# Reading a Binder Interface, One Mutation at a Time

The target is a helix-turn-helix transcriptional regulator from Actinomycetes.

Target sequence: MTEHEPTVDERLAALEEAIAELSTRRVAEPSSDPGDDQFWIVNELERQDLEVVTFAGRLEVPDAGPVHWQYGQGAAELAERDWSELAATMDALAHPVRLRLVQLVHCGVRTTAELQQQEGLGTTGQLHHHLRQLVAAGWLTSPRRGHYEVPATRVVPLLTIMLAATH

Starting binder sequence: MITAYVVEVDGKEYIVIEEDGEIVAVLESEREFFVYTLSLLKNYKSVKVYYVGDGKRRVYKIEVD

Co-folded model of the target and the binder:
Amino acid sequence: MTEHEPTVDERLAALEEAIAELSTRRVAEPSSDPGDDQFWIVNELERQDLEVVTFAGRLEVPDAGPVHWQYGQGAAELAERDWSELAATMDALAHPVRLRLVQLVHCGVRTTAELQQQEGLGTTGQLHHHLRQLVAAGWLTSPRRGHYEVPATRVVPLLTIMLAATH
Amino acid sequence: MITAYVVEVDGKEYIVIEEDGEIVAVLESEREFFVYTLSLLKNYKSVKVYYVGDGKRRVYKIEVD
């Protein structure tokens, strides 16, 4: 009789043994091969009878490491939201200089000094104003003075917005 | 709380789904994992999946609303 609660490592070790035992008996079939259908995601949504919008991303951010992110929501729930609540978040991106700033930061140009050396970003005061707007909307964070980054939780959403805007 | 752990057995990776400390699924591919995360939208308004790692293995957190 075991009375203690197993750790994650103990649960996974027990499962690894069970998987090894099951692989000698083979009880499951793999799902459809995604390479056979360019619309497999949409077909899977239909198979599950799901009316949703979802996006996913997997990438390595320069000098920041891996980001894996997925978010999905029911289409009816999304349509029922008050979309005007999203205006401030979208407005923070809706400016040529701020789009270029977020792009530069995402690509590794992350200090105020480096950003000040870029052409077309306006005066030093205008640059700081834009950075504050991006931070206030959550598109950038400043982990230390004079340094900016796109938060790991916002990288894929940001890229998804850019992707959707290009059609 | 839903957590997904990537484990390797005999050179093959599996994705183990735990709900509240109980293993509820063992998936054999990232495609099956994506399909599983979509299925959560049958019962939840939204699903968010992100990588966290635990120093030993790849770990994903799955937040539902």

Every structure here is a computed model of target and binder together, and every binding outcome is a prediction drawn from such models, not a measurement.

## Strands 2 and 4, and the loop before the helix

Q: Suppose V to I at position 16, in the binder's strand 2, were introduced into the binder. What would happen to its binding?

A: Probably little change at all, by the prediction, so the starting design remains the parent. In the parent, V16 packs against the target's L15. I16 keeps that contact and adds the target's L12, while the binder's L38, over on the helix, loses its contact with the target's T54. Valine and isoleucine are both greasy and differ by a single carbon, so a near-tie is unsurprising.

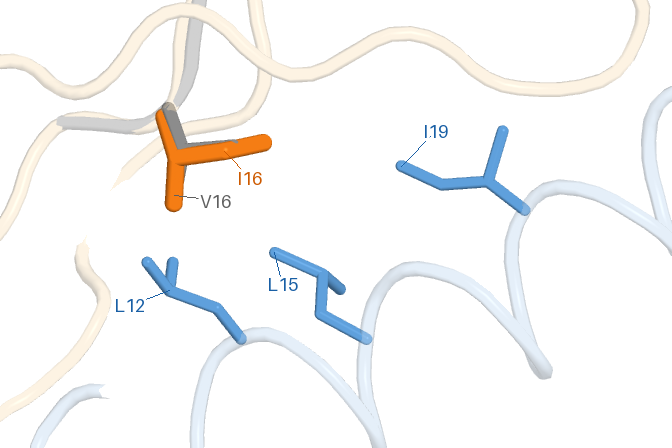
V16I in close-up, with the old side chain in gray, the new one in orange and the target's L12, L15 and I19 in blue. Only one of the repeated predictions is pictured each time, with dashes for its possible hydrogen bonds; the description keeps to bonds found in a majority of the models.

Q: Is K to Q at position 45, in strand 4 of the binder, tolerated without loss of affinity?

A: Yes, tolerated, with predicted affinity about unchanged; the parent stays as it was. K45 pairs backbone to backbone with the target's G74 and rests its side chain on the target's E77. Q45 does both as well. The mutation removes a positive charge beside a negative E77, yet the model shows little cost, perhaps because the backbone pairing doesn't depend on which side chain is there.

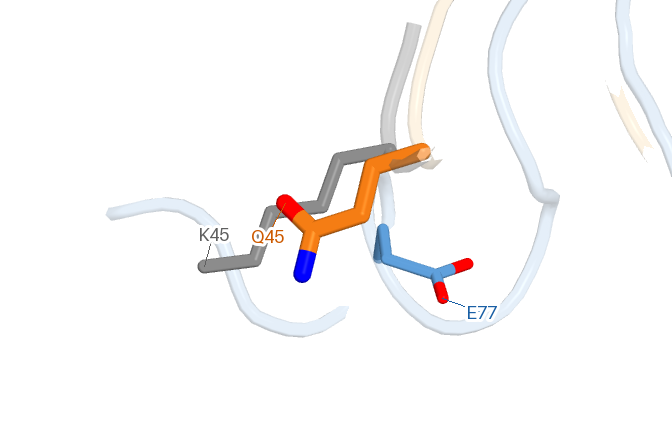
K45Q in close-up, with the target's E77.

Q: Tighter or looser binding after E to A at position 18, in strand 2 of the binder?

A: Neither, really: the computed ranking is about the same, and the parent is kept. E18 forms a salt bridge with the target's R11. A18 has no charge and makes no steady contact with the target, though the binder's I23 now reaches R11. The likely reading is that this salt bridge adds little to the predicted binding, so losing it costs little.

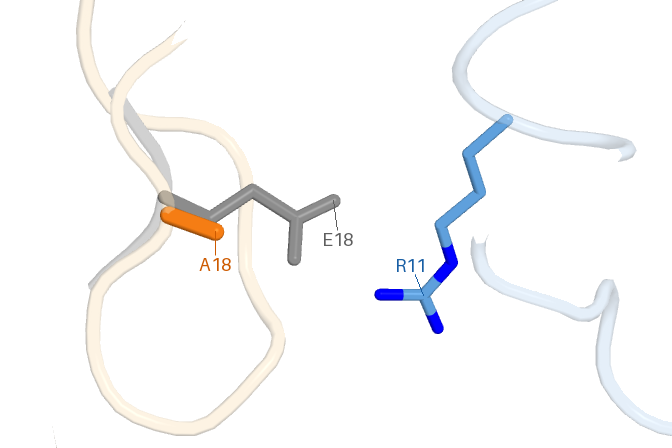
E18A in close-up, with the target's R11.

Q: I'm tempted to drop E to K at position 28, in the loop leading into the binder's helix, from the panel. Would that mean missing a better binder?

A: No, it is predicted to bind about the same, and the parent doesn't change. E28 forms a salt bridge with the target's R26. K28 carries the same sign of charge as R26, so that attraction is gone and no steady contact replaces it. The binder's K12, which sat close to R26 as a like charge, is no longer near it either. As with E18, a single charge pair seems to matter little to the prediction here.

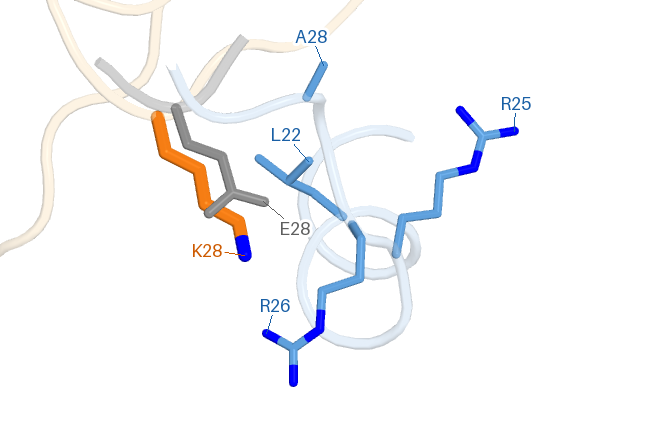
E28K in close-up, with the target's L22, R25, R26 and A28.

## Along strand 4

Q: Suppose K to L at position 48, in strand 4 of the binder, were introduced into the binder. What would happen to its binding?

A: It would likely improve, according to the model, and K48L is carried forward into a new parent. K48 already lies against two aromatic residues of the target, W69 and Y71, and L48 touches the same pair. What changes is the character of the contact. Leucine is greasy and uncharged, so it probably suits an aromatic surface better than lysine, whose charged end prefers water.

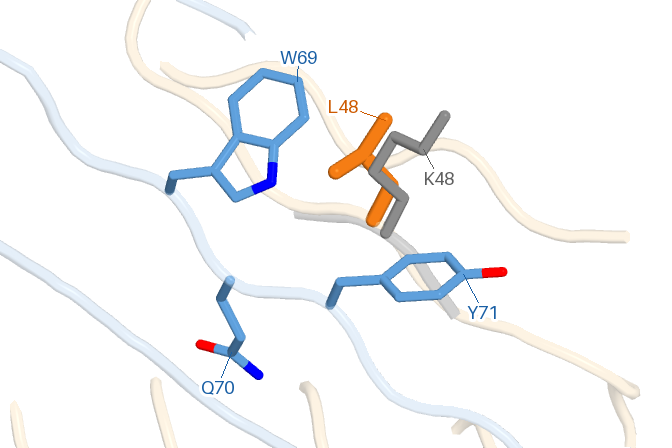
K48L in close-up, with the target's W69, Q70 and Y71.

Q: Is V to I at position 52, at the far end of the same strand, tolerated without loss of affinity?

A: Yes, and predicted affinity even improves, so the parent now carries V52I alongside K48L. V52 has no steady contact with the target. The slightly larger I52 packs on the target's A152, and the neighboring G53 of the binder gains a backbone-to-backbone hydrogen bond with the target's P66. The extra carbon probably lets the side chain reach a small greasy residue that valine misses.

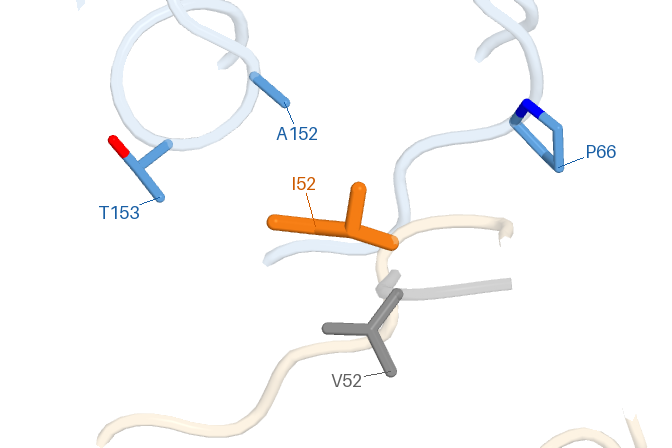
V52I in close-up, with the target's P66, A152 and T153.

## The helix

Q: Tighter or looser binding after L to M at position 38, on the binder's helix?

A: Neither, really; the prediction puts it level with the parent, which stands. L38 packs on the target's L45. M38 keeps that contact and also touches T54. Both side chains are greasy and of similar size, which probably explains why one can stand in for the other.

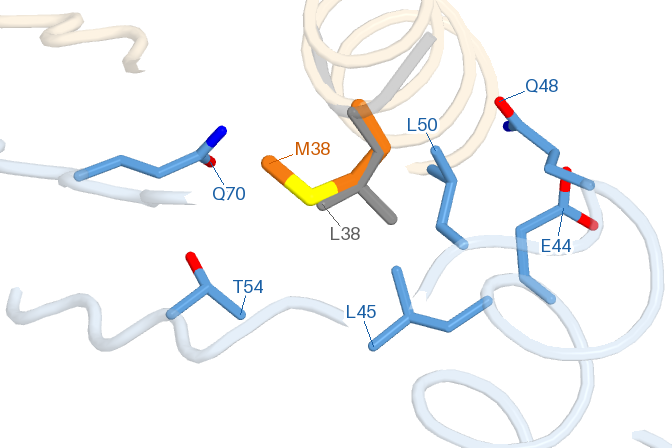
L38M in close-up, with the target's E44, L45, Q48, L50, T54 and Q70.

Q: I'm tempted to drop K to W at position 42, further along the helix, from the panel. Would that mean missing a better binder?

A: No, drop it; predicted binding declines by a large margin, and the parent is kept. K42 lies along the target's Q48. W42 seems busier on paper: its side chain hydrogen-bonds to the backbone of Q48 and packs on the target's D49 and L50. These contacts don't explain the result. Tryptophan is much bulkier than lysine, so it may simply fit poorly at this spot, but that is only a guess.

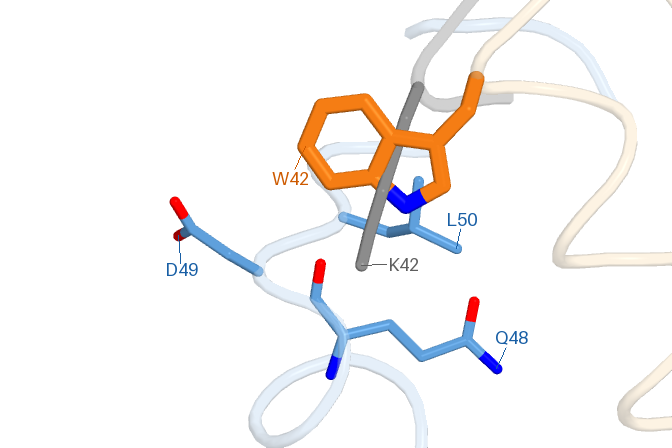
K42W in close-up, with the target's Q48, D49 and L50.

## Strand 3 with the helix

Q: Suppose I to V at position 23, in strand 3, and T to N at position 37, on the helix, were introduced into the binder together. What would happen to its binding?

A: It would probably weaken, and by a lot, so the parent is unchanged. In the parent, I23 packs on the target's L15 and T37 hydrogen-bonds to the target's Q70. For the double mutant the model settles on no pose it can trust, so there are no new contacts to compare. The two mutations arrive together, and this step can't say which one does the harm.

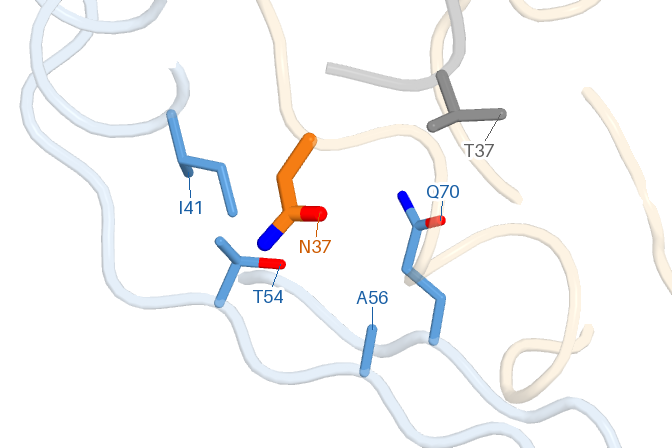
T37N in close-up, laid onto the earlier design's pose, with the target's I41, T54, A56 and Q70.

## Strand 4 again

Q: Is L to F at position 48, the strand 4 site facing the target's aromatic pair, tolerated without loss of affinity?

A: No, affinity is lost in the prediction, and heavily; L48 stays in the parent. F48 still packs on the target's W69 and Y71, just as L48 does. The losses are further along the strand, where the binder's I52 comes away from A152 and G53 loses its backbone bond with P66. Phenylalanine is greasy too, so size is the likelier problem: the larger ring may push the strand's end out of place.

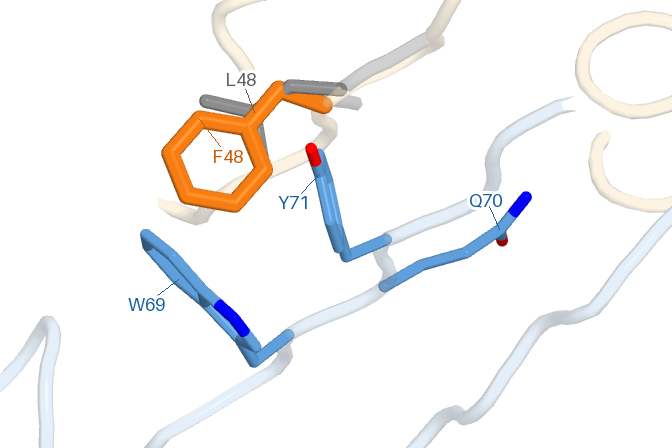
L48F in close-up, with the target's W69, Q70 and Y71.

Q: Tighter or looser binding after S to P at position 46, near the start of strand 4?

A: Looser, by a wide margin in the model, and the parent is kept. S46 packs on the target's Y71 and Q73, between two residues, K45 and V47, that pair backbone to backbone with the target. With P46 the prediction gives no dependable placement of the binder. Proline is rigid and has no backbone N-H to offer, so it commonly disrupts strands, and that is probably what happens here.

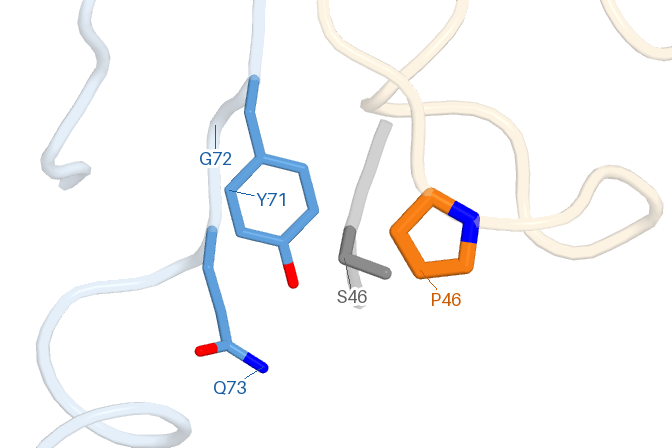
S46P in close-up, laid onto the earlier design's pose, with the target's Y71, G72 and Q73.

Q: I'm tempted to drop S to M at position 39, on the helix, combined with I to V at position 52, in strand 4, from the panel. Would that mean missing a better binder?

A: No, drop it; binding is predicted to decline, and the parent stays. S39 makes a hydrogen bond to the target's Q48 through its own backbone, whereas M39 only packs on that residue. V52 loses the contact I52 has with A152. The binder's V35, K42 and K45 each lose a contact as well, while V7, E28 and L38 each gain one. Going back to valine at 52 reverses a mutation that helped by itself, so it probably contributes, but the share due to S39M is unknown.

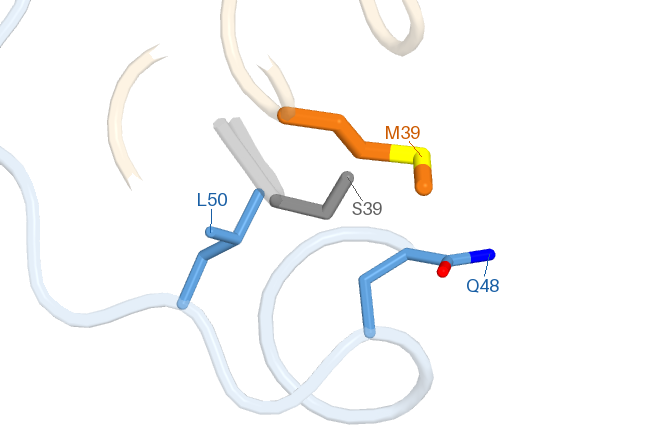
S39M in close-up, with the target's Q48 and L50.

Q: Suppose I to M at position 52 were introduced into the binder by itself. What would happen to its binding?

A: It would probably weaken, so the parent keeps I52. M52 has no steady contact with the target, where I52 packs on A152, and G53 loses its backbone bond with P66. Methionine is as greasy as isoleucine but longer and floppier, so greasiness alone seems not to be enough here; shape probably matters too.

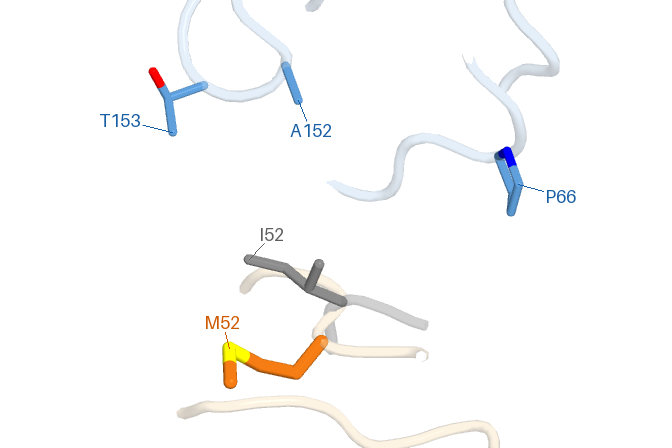
I52M in close-up, with the target's P66, A152 and T153.

## Strands 3 and 5

Q: Is I to K at position 23, in strand 3, tolerated without loss of affinity?

A: No, some affinity is lost by the model's reckoning, and the parent is unchanged. I23 packs on the target's L15, while K23 makes only slight contact with it. The I52 contact with A152 and the G53 bond with P66 disappear as well. A charged side chain is a poor partner for leucine, which likely accounts for at least part of the drop.

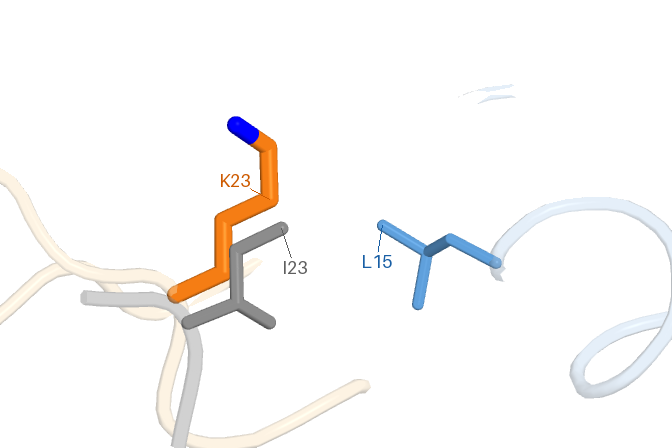
I23K in close-up, with the old binder laid onto the new pose and the target's L15.

Q: Tighter or looser binding after Y to K at position 60, in strand 5 of the binder?

A: Looser, and the predicted drop is large; the parent keeps Y60. That tyrosine both hydrogen-bonds to the target's H68 and packs on it. K60 scarcely meets H68 at all. Tyrosine combines an aromatic ring with a polar hydroxyl, and lysine has neither, so the loss of both contacts is the probable reason.

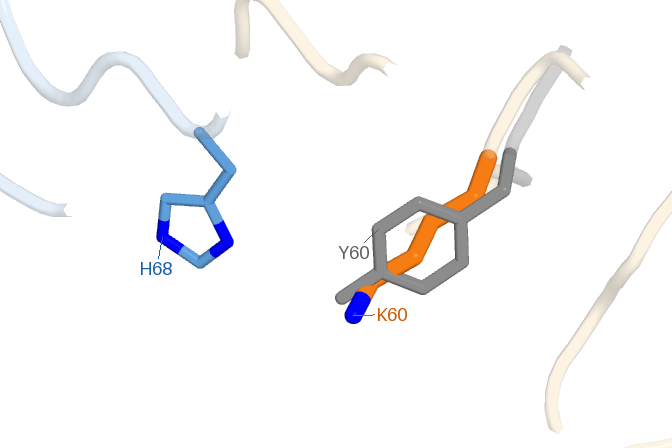
Y60K in close-up, with the target's H68.

## Helix and strands together

Q: I'm tempted to drop E to L at position 30, at the start of the helix, combined with V to N at position 49, in strand 4, from the panel. Would that mean missing a better binder?

A: Yes, keep it; the pair is predicted to bind better, and both mutations go into the new parent. E30 forms a salt bridge with the target's R58, and L30 has no steady contact. V49 packs on the target's Q70 and pairs with it backbone to backbone; N49 keeps only the pairing. Elsewhere V7 gains L15, E28 gains L22, and F34 gains a backbone hydrogen bond to Q70, while T37 loses its own bond to Q70. Polar asparagine may suit polar Q70, but the step doesn't show which mutation helps.

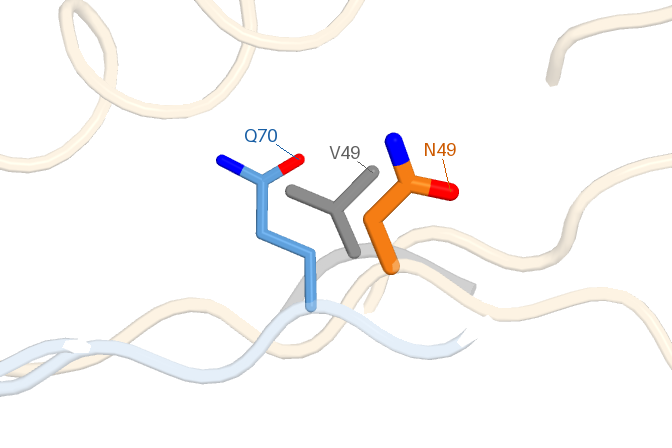
V49N in close-up, with the target's Q70.

Q: Suppose I to N at position 23, in strand 3, and F to T at position 33, on the helix, were introduced into the binder together. What would happen to its binding?

A: It would probably weaken a great deal, so the parent stands. In this parent I23 only grazes the target's A14 and L15, and N23 grazes L15 alone. F33 and T33 both brush Q70 lightly. V7, E28 and I52 each lose a contact, while Y5, V7 and V9 each pick one up. Swapping greasy side chains for polar ones is a plausible cause, but the two mutations can't be separated.

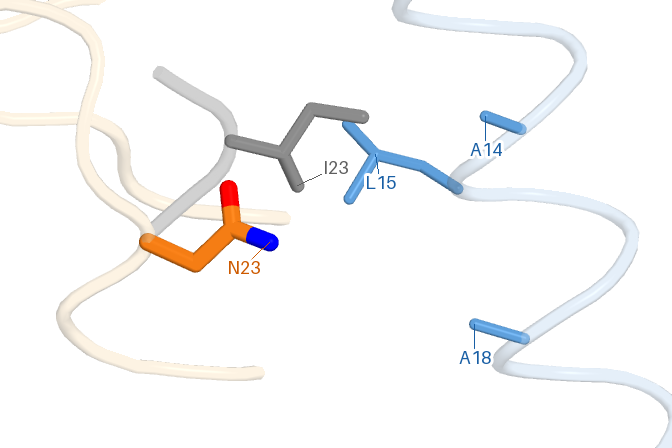
I23N in close-up, with the target's A14, L15 and A18.

Q: Is L to S at position 48, in strand 4, tolerated without loss of affinity?

A: No, much of the predicted affinity is lost, and L48 remains in the parent. L48 packs on both W69 and Y71 of the target; S48 reaches only Y71. Serine is small and polar, so it probably leaves the aromatic surface poorly covered. Small gains by the binder's V9 and V26 don't make up for it.

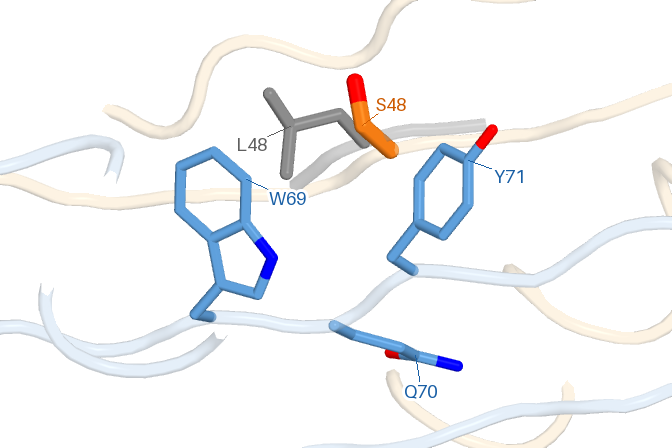
L48S in close-up, with the target's W69, Q70 and Y71.

Q: Tighter or looser binding after L to S at position 38, on the helix?

A: Looser, in the model's estimate, so the parent keeps L38. L38 packs on the target's L45 and T54, while S38 only skims L45, Q48 and L50. F34 shifts toward E44 and L45 but gives up its backbone bond to Q70. Serine is too small and polar to replace leucine's greasy contact, which is the likely reason.

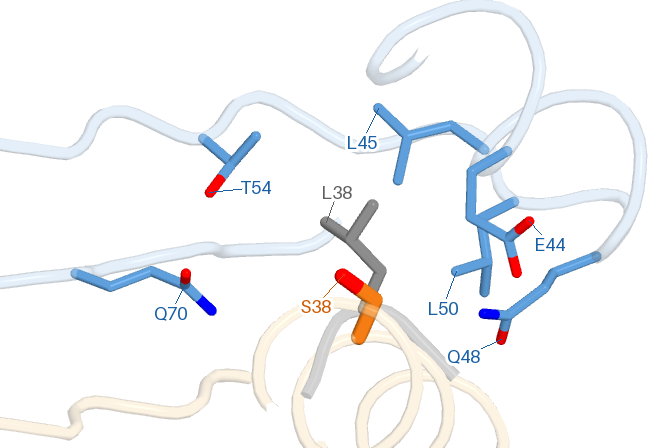
L38S in close-up, with the target's E44, L45, Q48, L50, T54 and Q70.

## The best design and what this target wants

The best design is the parent that carries K48L, V52I, E30L and V49N. It is predicted to bind far better than the starting binder.

Final binder sequence: MITAYVVEVDGKEYIVIEEDGEIVAVLESLREFFVYTLSLLKNYKSVLNYYIGDGKRRVYKIEVD

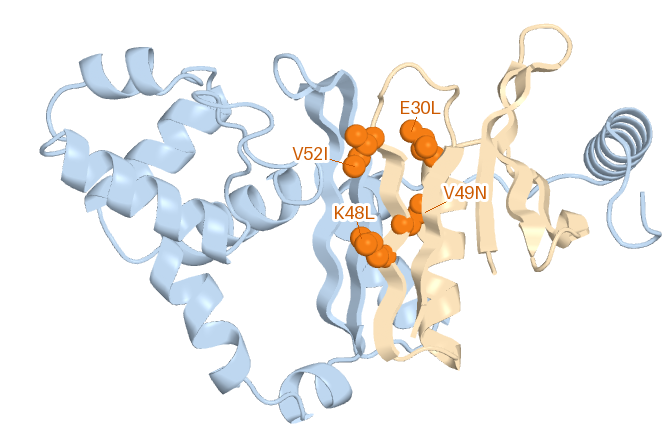
The whole final complex, with the target in pale blue, the binder in pale orange and the side chains that differ from the start as orange spheres.

The predictions favor a binder whose strand 4 lies along the target's stretch from P66 to G74, held by backbone pairing, with the helix and the remaining strands gripping either side. Within that strand, position 48 wants a mid-sized greasy side chain against W69 and Y71: leucine does better than lysine, while phenylalanine and serine both fall well short. Position 52 favors isoleucine over valine or methionine. Proline at 46 is best avoided.

On the helix, position 38 wants a greasy side chain of leucine's or methionine's size facing L45, not serine, and position 42 is better with lysine than with tryptophan. In strand 5, Y60 should stay, for its ring and its hydroxyl at H68. In strand 3, position 23 appears to need isoleucine near L15. Lysine there is worse by itself, whereas valine and asparagine were only tried with a second mutation, so the case against them is weaker.

Charge pairs at the edge look less valuable: losing the one at E18 or E28 changes little in the models. L30 and N49 are worth keeping as a pair, since their separate effects are unknown. Finally, counting contacts isn't enough, as W42 shows: the predictions favor side chains that match the size and polarity of the surface they meet.